The target is a bacterial DinB-like domain-containing protein.

Target sequence: MEKLNANEYNPFYQPYIDAVLAQNKNILELLDYAEKIAVDRLQYLTKSQQEFRYDEGKWSIKEILQHLIDAERIFCYRALRFARFDKTDLAGFDENHYVAHSFCEAKDFDELLAEFKVVRKCSKMLFKNFSADILKNQGLANGNNMSVRAIGYVIAGHQLHHLDVIKERYLGV

Starting minibinder sequence: SEEIEARLESLRRIFAWFMSQASEEGAEILAELYEELIAAYLDGDDEAAEEILEEVLDELKDEFPEKIYDMFRDYLYIRYLRR

The predicted pose of the binder on its target:
């Protein structure tokens, strides 16, 4: 993996970048890797596991999956605009508000996982078509500078981080 | 050794961000804890590192919203103490 410069992302994202650096993979390989881990970890969960929260006020596994889907769409939106040389400072989003208003508790988990896979296919097509120069384009989101390729790594790393949390705090493995 | 250096650089960047966001008092506490944590980590003293990390997490809980605290708590345990 070409070394990502520290000025291409806010330190807030460092945990997500660190999750992908260990894999020594390019963006498309990381998206495939994170998808495989998500599917392997989530596809056979019981309904009780899908609805489990390890503590009061924490998301269920189903809510985490909804959040991964929403975040990937938002990150891809940002990547597209930065790739088009759009210099607008793009708004952030309130993750808790989005999960609360997704009403995902009424959704079927297998359908959410299917949606996750569809969104992933869209993300892969988007990043596959970016040139090496476009991948280095930078823009602003929530007042913070970020490159197109940094977004690609963050999509995968954000999901790997949440999947590690699911493994450690929800499933106990 | 390159993996260790990368981990130390990530830790430095993250703590610099913590100190930039925290109150003046919180930043001073975190700076001291950062130096102790680095020393314990480099010495391979896992018990000391764990104890210091618990103090770091207590300070982060006081200075940051729950969601930010949760994310960094999980990151620090997974990355620096799981082994």
């Amino acid at each position: 993996m070409e070394k990502l410069n520290a000025n291409e992302y806010n330190p807030f994202y460092q945990p997500y970048i660190d999750a992908v650096l260990a894999q020594n993979k390019n963006i498309l390989e990381l998206l495939d890797y994170a998808e495989k881990i998500a599917v392997d970890r989530l596809q056979y969960l019981t309904k009780s596991q899908q609805e489990f929260r390890y503590d009061e006020g924490k998301w269920s596994i189903k809510e985490i999956l909804q959040h991964l889907i929403d975040a990937e769409r938002i990150f891809c939106y940002r990547a597209l605009r930065f790739a088009r040389f759009d210099k607008t400072d793009l708004a952030g989003f309130d993750e808790n508000h989005y999960v609360a208003h997704s009403f995902c508790e009424a959704k079927d988990f297998d359908e959410l996982l299917a949606e996750f896979k569809v969104v992933r296919k869209c993300s892969k097509m988007l990043f596959k078509n970016f040139s090496a120069d476009i991948l280095k384009n930078q823009g602003l989101a929530n007042g913070n500078n970020m490159s197109v390729r940094a977004i690609g790594y963050v999509i995968a790393g954000h999901q790997l981080h949440h999947l590690d949390v699911i493994k450690e705090r929800y499933l106990g493995v | 050794s390159e993996e260790i250096e990368a981990r130390l650089e990530s830790l430095r960047r993250i703590f610099a961000w913590f100190m930039s966001q925290a109150s003046e008092e919180g930043a001073e506490i975190l700076a001291e804890l950062y130096e102790e944590l680095i020393a314990a980590y480099l010495d391979g003293d896992d018990e000391a590192a764990e104890e210091i990390l618990e103090e770091v997490l207590d300070e982060l809980k006081d200075e940051f919203p729950e969601k930010i605290y949760d994310m960094f708590r999980d990151y620090l345990y997974i990355r620096y103490l799981r082994r």

All structures and binding effects described here are predicted by computation rather than measured in a laboratory.

What happens when the binder takes I to T at position 14, in helix 1, and K to Y at position 67, in helix 4? The design ranks far lower, so the starting sequence remains the incumbent, the best so far and the basis for the next mutations. I14 rested against target Q14, and K67 formed a salt bridge with target E95. The mutant cannot be placed reliably on the target, leaving the cause unclear.

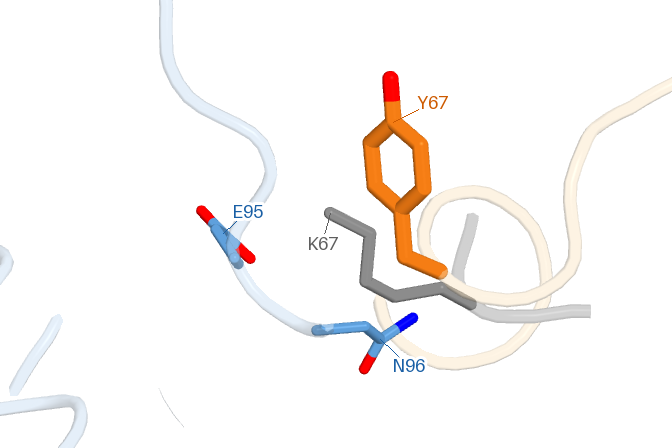
K to Y at position 67, with the old side chain gray, the new one orange, and target E95 and N96 blue. Here and below, any dashes link polar atoms that lie close in one sampled model; the text follows the consensus of the predictions, so the two can differ.

How does helix 1 respond to S to T at position 10 and R to L at position 13? Predicted affinity is much lower, and both are dropped. S10 hydrogen-bonded to target D18, and R13 to target Q14 and the backbone of target A6. No dependable complex emerges, but leucine's inability to make such side-chain bonds is a plausible cause.

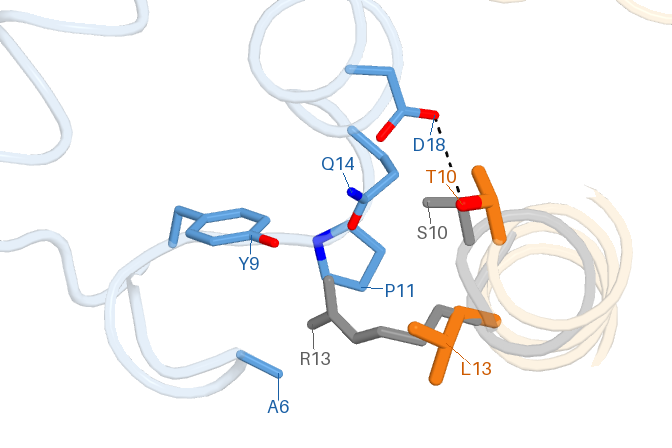
R to L at position 13 and S to T at position 10, with target A6, Q14 and D18.

What about A to E at position 6, in helix 1, with M to E at position 71, in helix 4? The calculation disfavors the pair. Position 6 makes no lasting contact either way. M71 lay against target F12, P15, Y16 and H161, whereas E71 hydrogen-bonds to Y16 and H161 but gives up F12 and P15. A charge probably suits this largely nonpolar patch poorly.

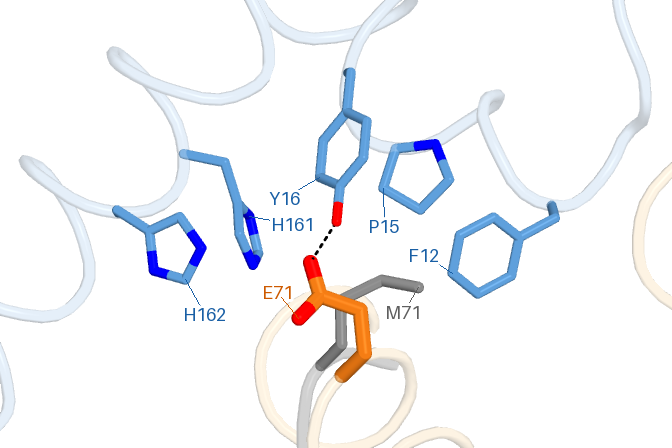
M to E at position 71, with target F12, P15, Y16 and H161.

Does helix 4 benefit from E to Y at position 66 and R to Q at position 73? This design ranks lower than the incumbent. Q73 escapes the like charge of target R169 and hydrogen-bonds to target K58 instead of Y54. Y66 only grazes K58, and losing the salt bridge E66 made there may outweigh any relief.

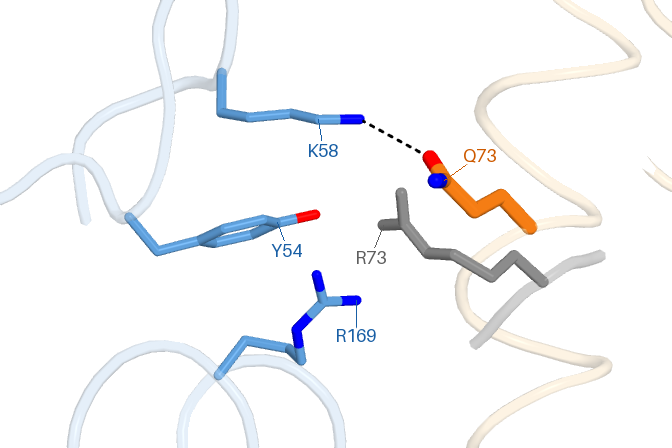
R to Q at position 73, with target Y54, K58 and R169.

What follows from A to R at position 6 and W to Y at position 17, both in helix 1? The design is predicted to bind more tightly and becomes the incumbent. R6 reaches target L21, while Y17 keeps the tryptophan's contacts with target P11 and F12. A smaller ring seems sufficient, though either mutation could supply the gain.

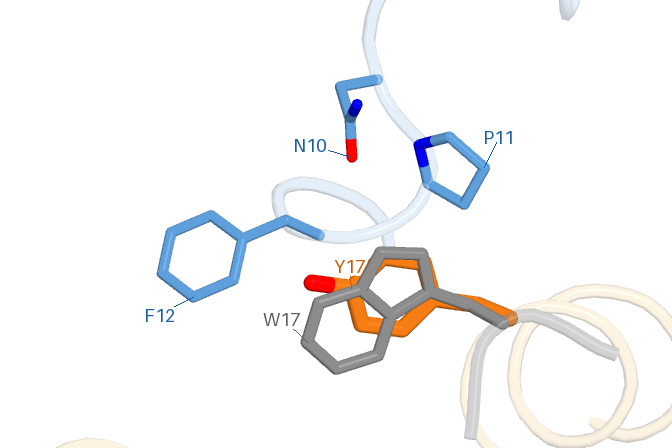
W to Y at position 17, with target N10, P11 and F12.

How do R to E at position 6 and, in helix 4, I to E at position 68 fare? The design ranks higher, and both are carried forward. E6 lets go of target L21, and E68 lies against target F12 as the isoleucine did. These contacts do not explain the improvement.

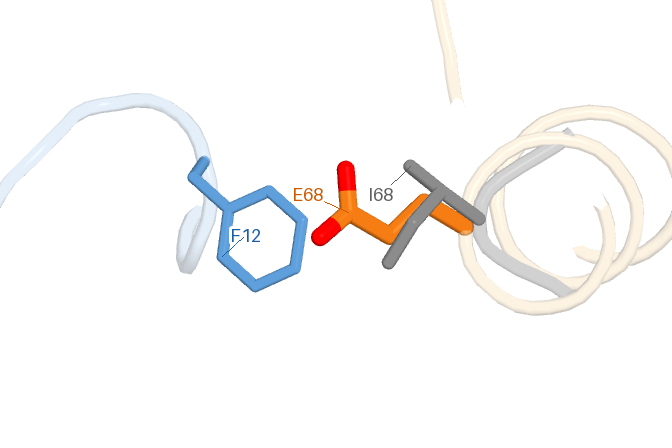
I to E at position 68, with target F12.

What if helix 4 takes E to K at position 66 and Y to V at position 77? This is expected to be a much weaker binder, so the incumbent stays. Position 77 has no stable contact before or after. K66 replaces a salt bridge to target K58 with a like charge, suggesting repulsion, and binder F72 also loses target P15.

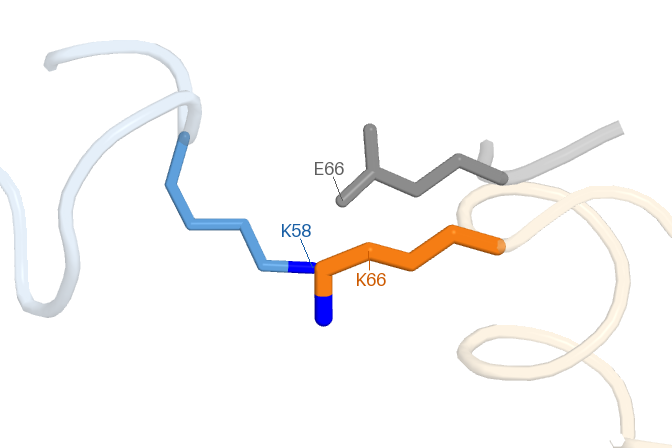
E to K at position 66, with target K58.

What comes of combining L to I at position 57 in helix 3, F to L at position 64 in a loop, K to Y at position 67, and R to K at position 82 near the binder's end? Predicted affinity is higher, making this the incumbent. Positions 57 and 64 stay off the interface, and K82 keeps the salt bridge to target E168 while adding packing. K67 had been resting on target W59. Y67 lies against target W59, H67 and E95 and hydrogen-bonds to target H67, H158 and H162. Binder R13 also gains bonds to the backbone of target A6 and Y9.

A ring tipped with a hydroxyl seems well suited to these histidines, but no mutation can be credited alone. The same tyrosine ranked far lower alongside T14, so its companions apparently matter.

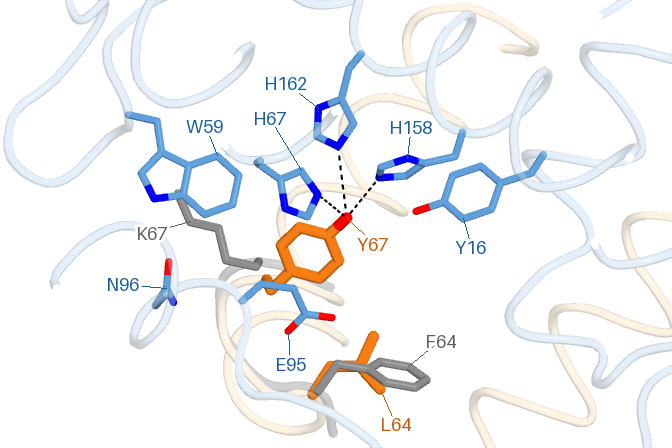
K to Y at position 67 and F to L at position 64, with target W59, H67, E95, H158 and H162.

Where do R to P at position 13 and, in helix 4, D to S at position 70 lead? The calculation strongly disfavors them. P13 touches target Q14 but loses all of the arginine's hydrogen bonds, and proline may also distort helix 1. S70 offers target K58 a hydrogen bond where D70 made a salt bridge.

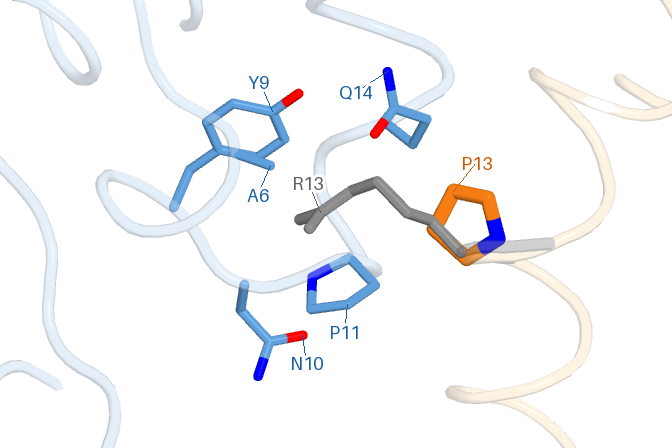
R to P at position 13, with target A6, Y9, P11 and Q14.

What is the effect of D to A at position 43 in helix 2, L to P at position 64, E to N at position 68 and R to Y at position 73? The design ranks far lower and is set aside. Positions 43 and 64 make no steady contact. N68 leaves target F12 to hydrogen-bond with target N96, while Y73 loses the bond to target Y54 and merely brushes R169. The whole binder shifts and its R13 loses its bonds to the target backbone, so blame is hard to assign.

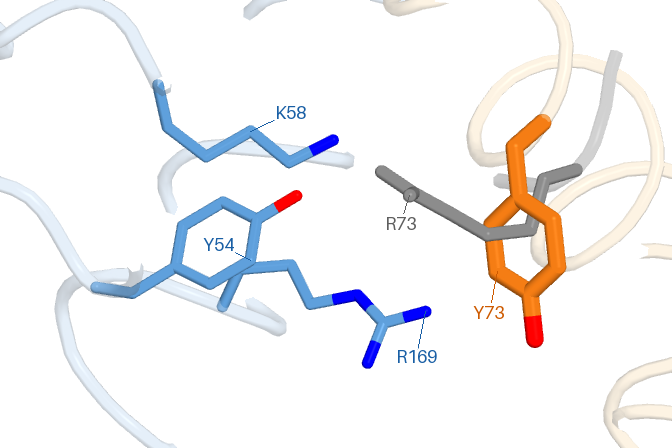
R to Y at position 73, with target Y54, K58 and R169.

Do E to Y at position 66 and E to Y at position 68 help? The design is predicted to bind much more weakly than the incumbent. Y68 still meets target F12, but Y66 forfeits the salt bridge to target K58. Binder Y67 also loses its bonds to target H158 and H162, suggesting that bulky neighbors unsettle it.

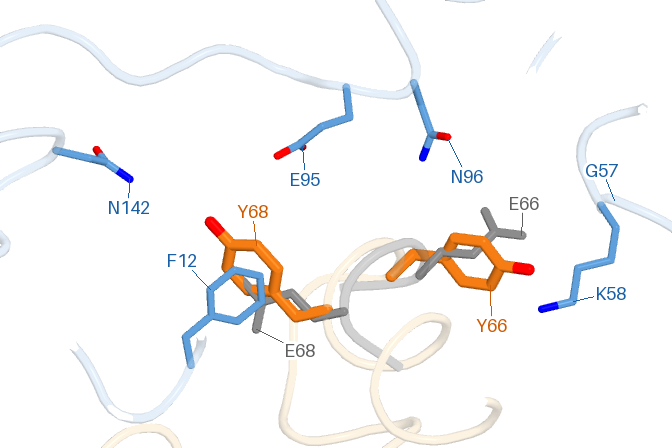
E to Y at positions 66 and 68, with target F12, G57, K58 and N96.

How about S to Y at position 10 with R to D at position 73? Predicted affinity is far lower, and neither is kept. D73 turns a like-charge encounter with target R169 into a salt bridge, but drops the bond to target Y54. Y10 trades a hydrogen bond with target D18 for packing against target Q14 and P15, while binder R13 and I14 lose contacts. Attractive local changes may come at the expense of how helix 1 sits.

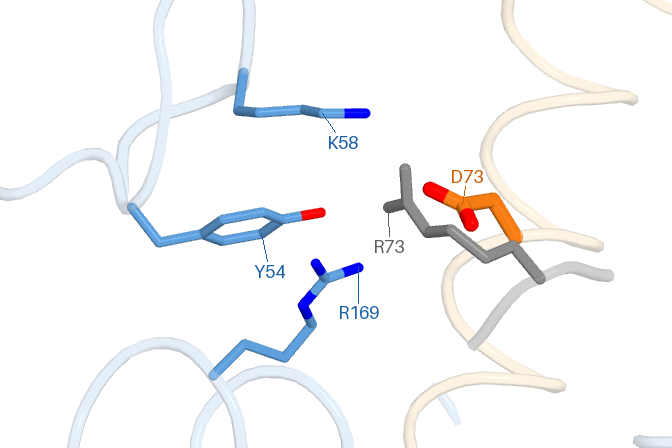
R to D at position 73, with target Y54, K58 and R169.

What do Y to Q at position 67 and Y to W at position 75 do in helix 4? They are heavily disfavored by the calculation. Q67 touches target W59 and N96 but no longer bonds to the histidines. W75 keeps target P15 and loses D18. Both sites may need tyrosine's pairing of ring and hydroxyl.

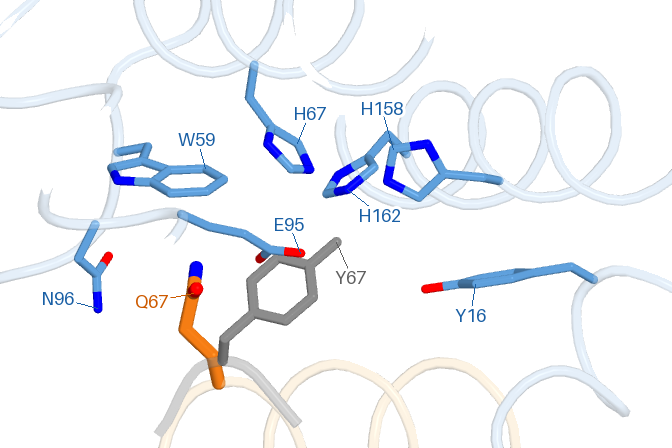
Y to Q at position 67, with target W59, H67, N96, H158 and H162.

How does a design with R to N at position 13 and Y to L at position 75 compare? It ranks far lower than the incumbent. N13 only skims target Q14, probably being too short to reach the backbone that arginine held. L75 retains target P15 but cannot hydrogen-bond to target D18, and binder S10 loses its bond to D18 too.

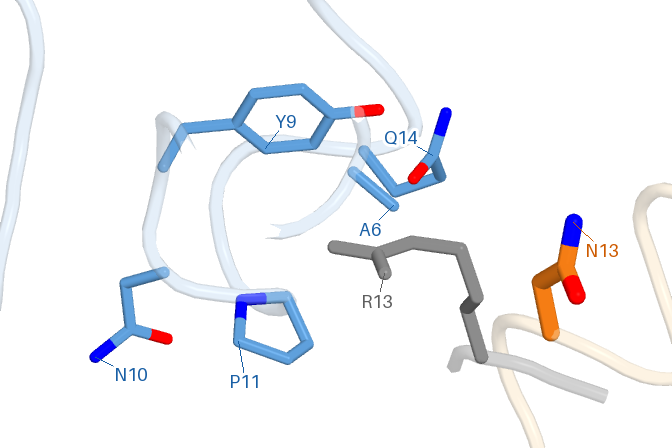
R to N at position 13, with target A6, Y9, P11 and Q14.

What results from R to D at position 7 and Y to F at position 17 in helix 1, plus Y to D at position 67 and I to D at position 78 in helix 4? A far weaker binder is expected, and the incumbent holds. R7 had no lasting contact, Y17 touched target F12, Y67 engaged the target's histidines, and I78 rested on target D164, V165 and E168. The mutant's placement is uncertain, but aspartate lacks the reach of Y67 and could be repelled by the acidic residues facing position 78.

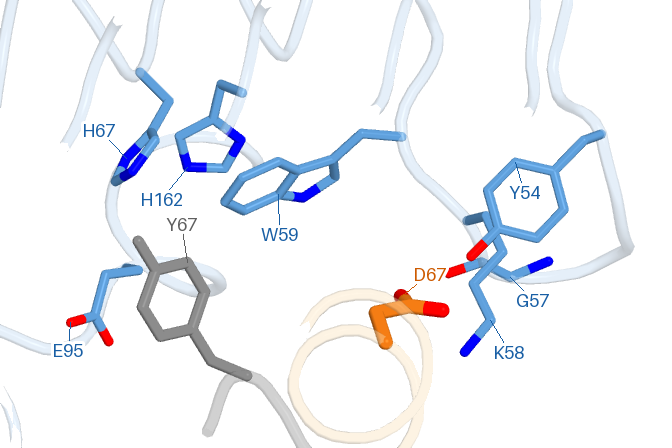
Y to D at position 67, laid onto the earlier design's pose, with target W59, H67, E95 and H162.

What happens with R to L at position 13, E to S at position 68, D to N at position 74 and Y to Q at position 75? The design ranks much lower. In the incumbent, R13 holds the target backbone, E68 meets target F12, D74 forms a salt bridge with target R169, and Y75 engages target P15 and D18. The mutations may weaken all of these, though there is no trustworthy model of the complex to show it.

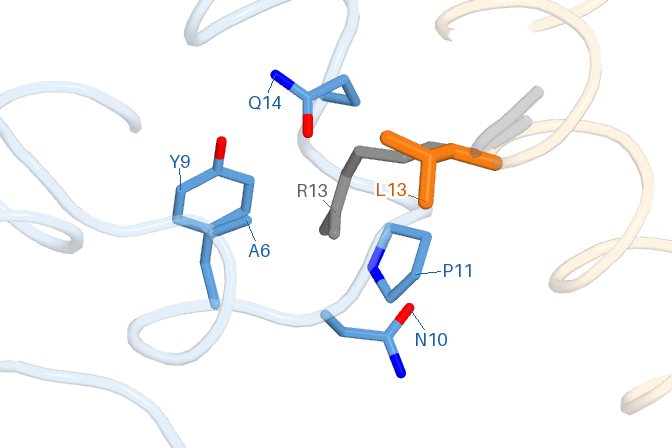
R to L at position 13, with target A6, Y9, P11 and Q14.

The best design overall carries E6, Y17, I57, L64, Y67, E68 and K82. It ranks far higher than the start, and its interface is predicted with confidence.

Final sequence: SEEIEERLESLRRIFAYFMSQASEEGAEILAELYEELIAAYLDGDDEAAEEILEEVIDELKDELPEYEYDMFRDYLYIRYLKR

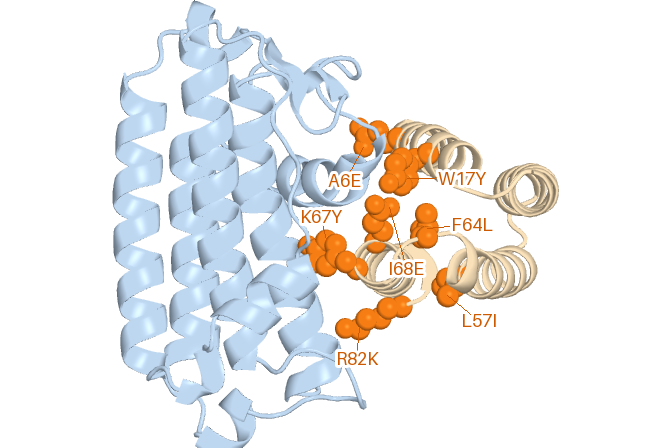
The final complex, with the target pale blue, the binder pale orange, and side chains that differ from the start as orange spheres.

Against this target, the predictions favor an interface carried by helix 4 and supported by helix 1. At its center, nonpolar M71 and F72 cover target F12 and P15. Tyrosines combine packing with hydrogen bonds on either side, Y67 at the target's histidines and Y75 at target P15 and D18. Complementary charges surround them: acidic E66 and D70 for target K58, acidic D74 for target R169, and a basic residue at position 82 for target E168. In helix 1, the favored pattern is a small hydrogen-bonding side chain at position 10, a long arginine at 13 reaching the target backbone, a nonpolar residue at 14 and an aromatic ring at 17.

The predictions disfavor designs that replace R13, E66, Y67 or Y75, or put a charge at position 71. They also disfavor those that replace R73, despite its positively charged neighbors on the target. Because the mutations come in groups, each of these preferences is an inference.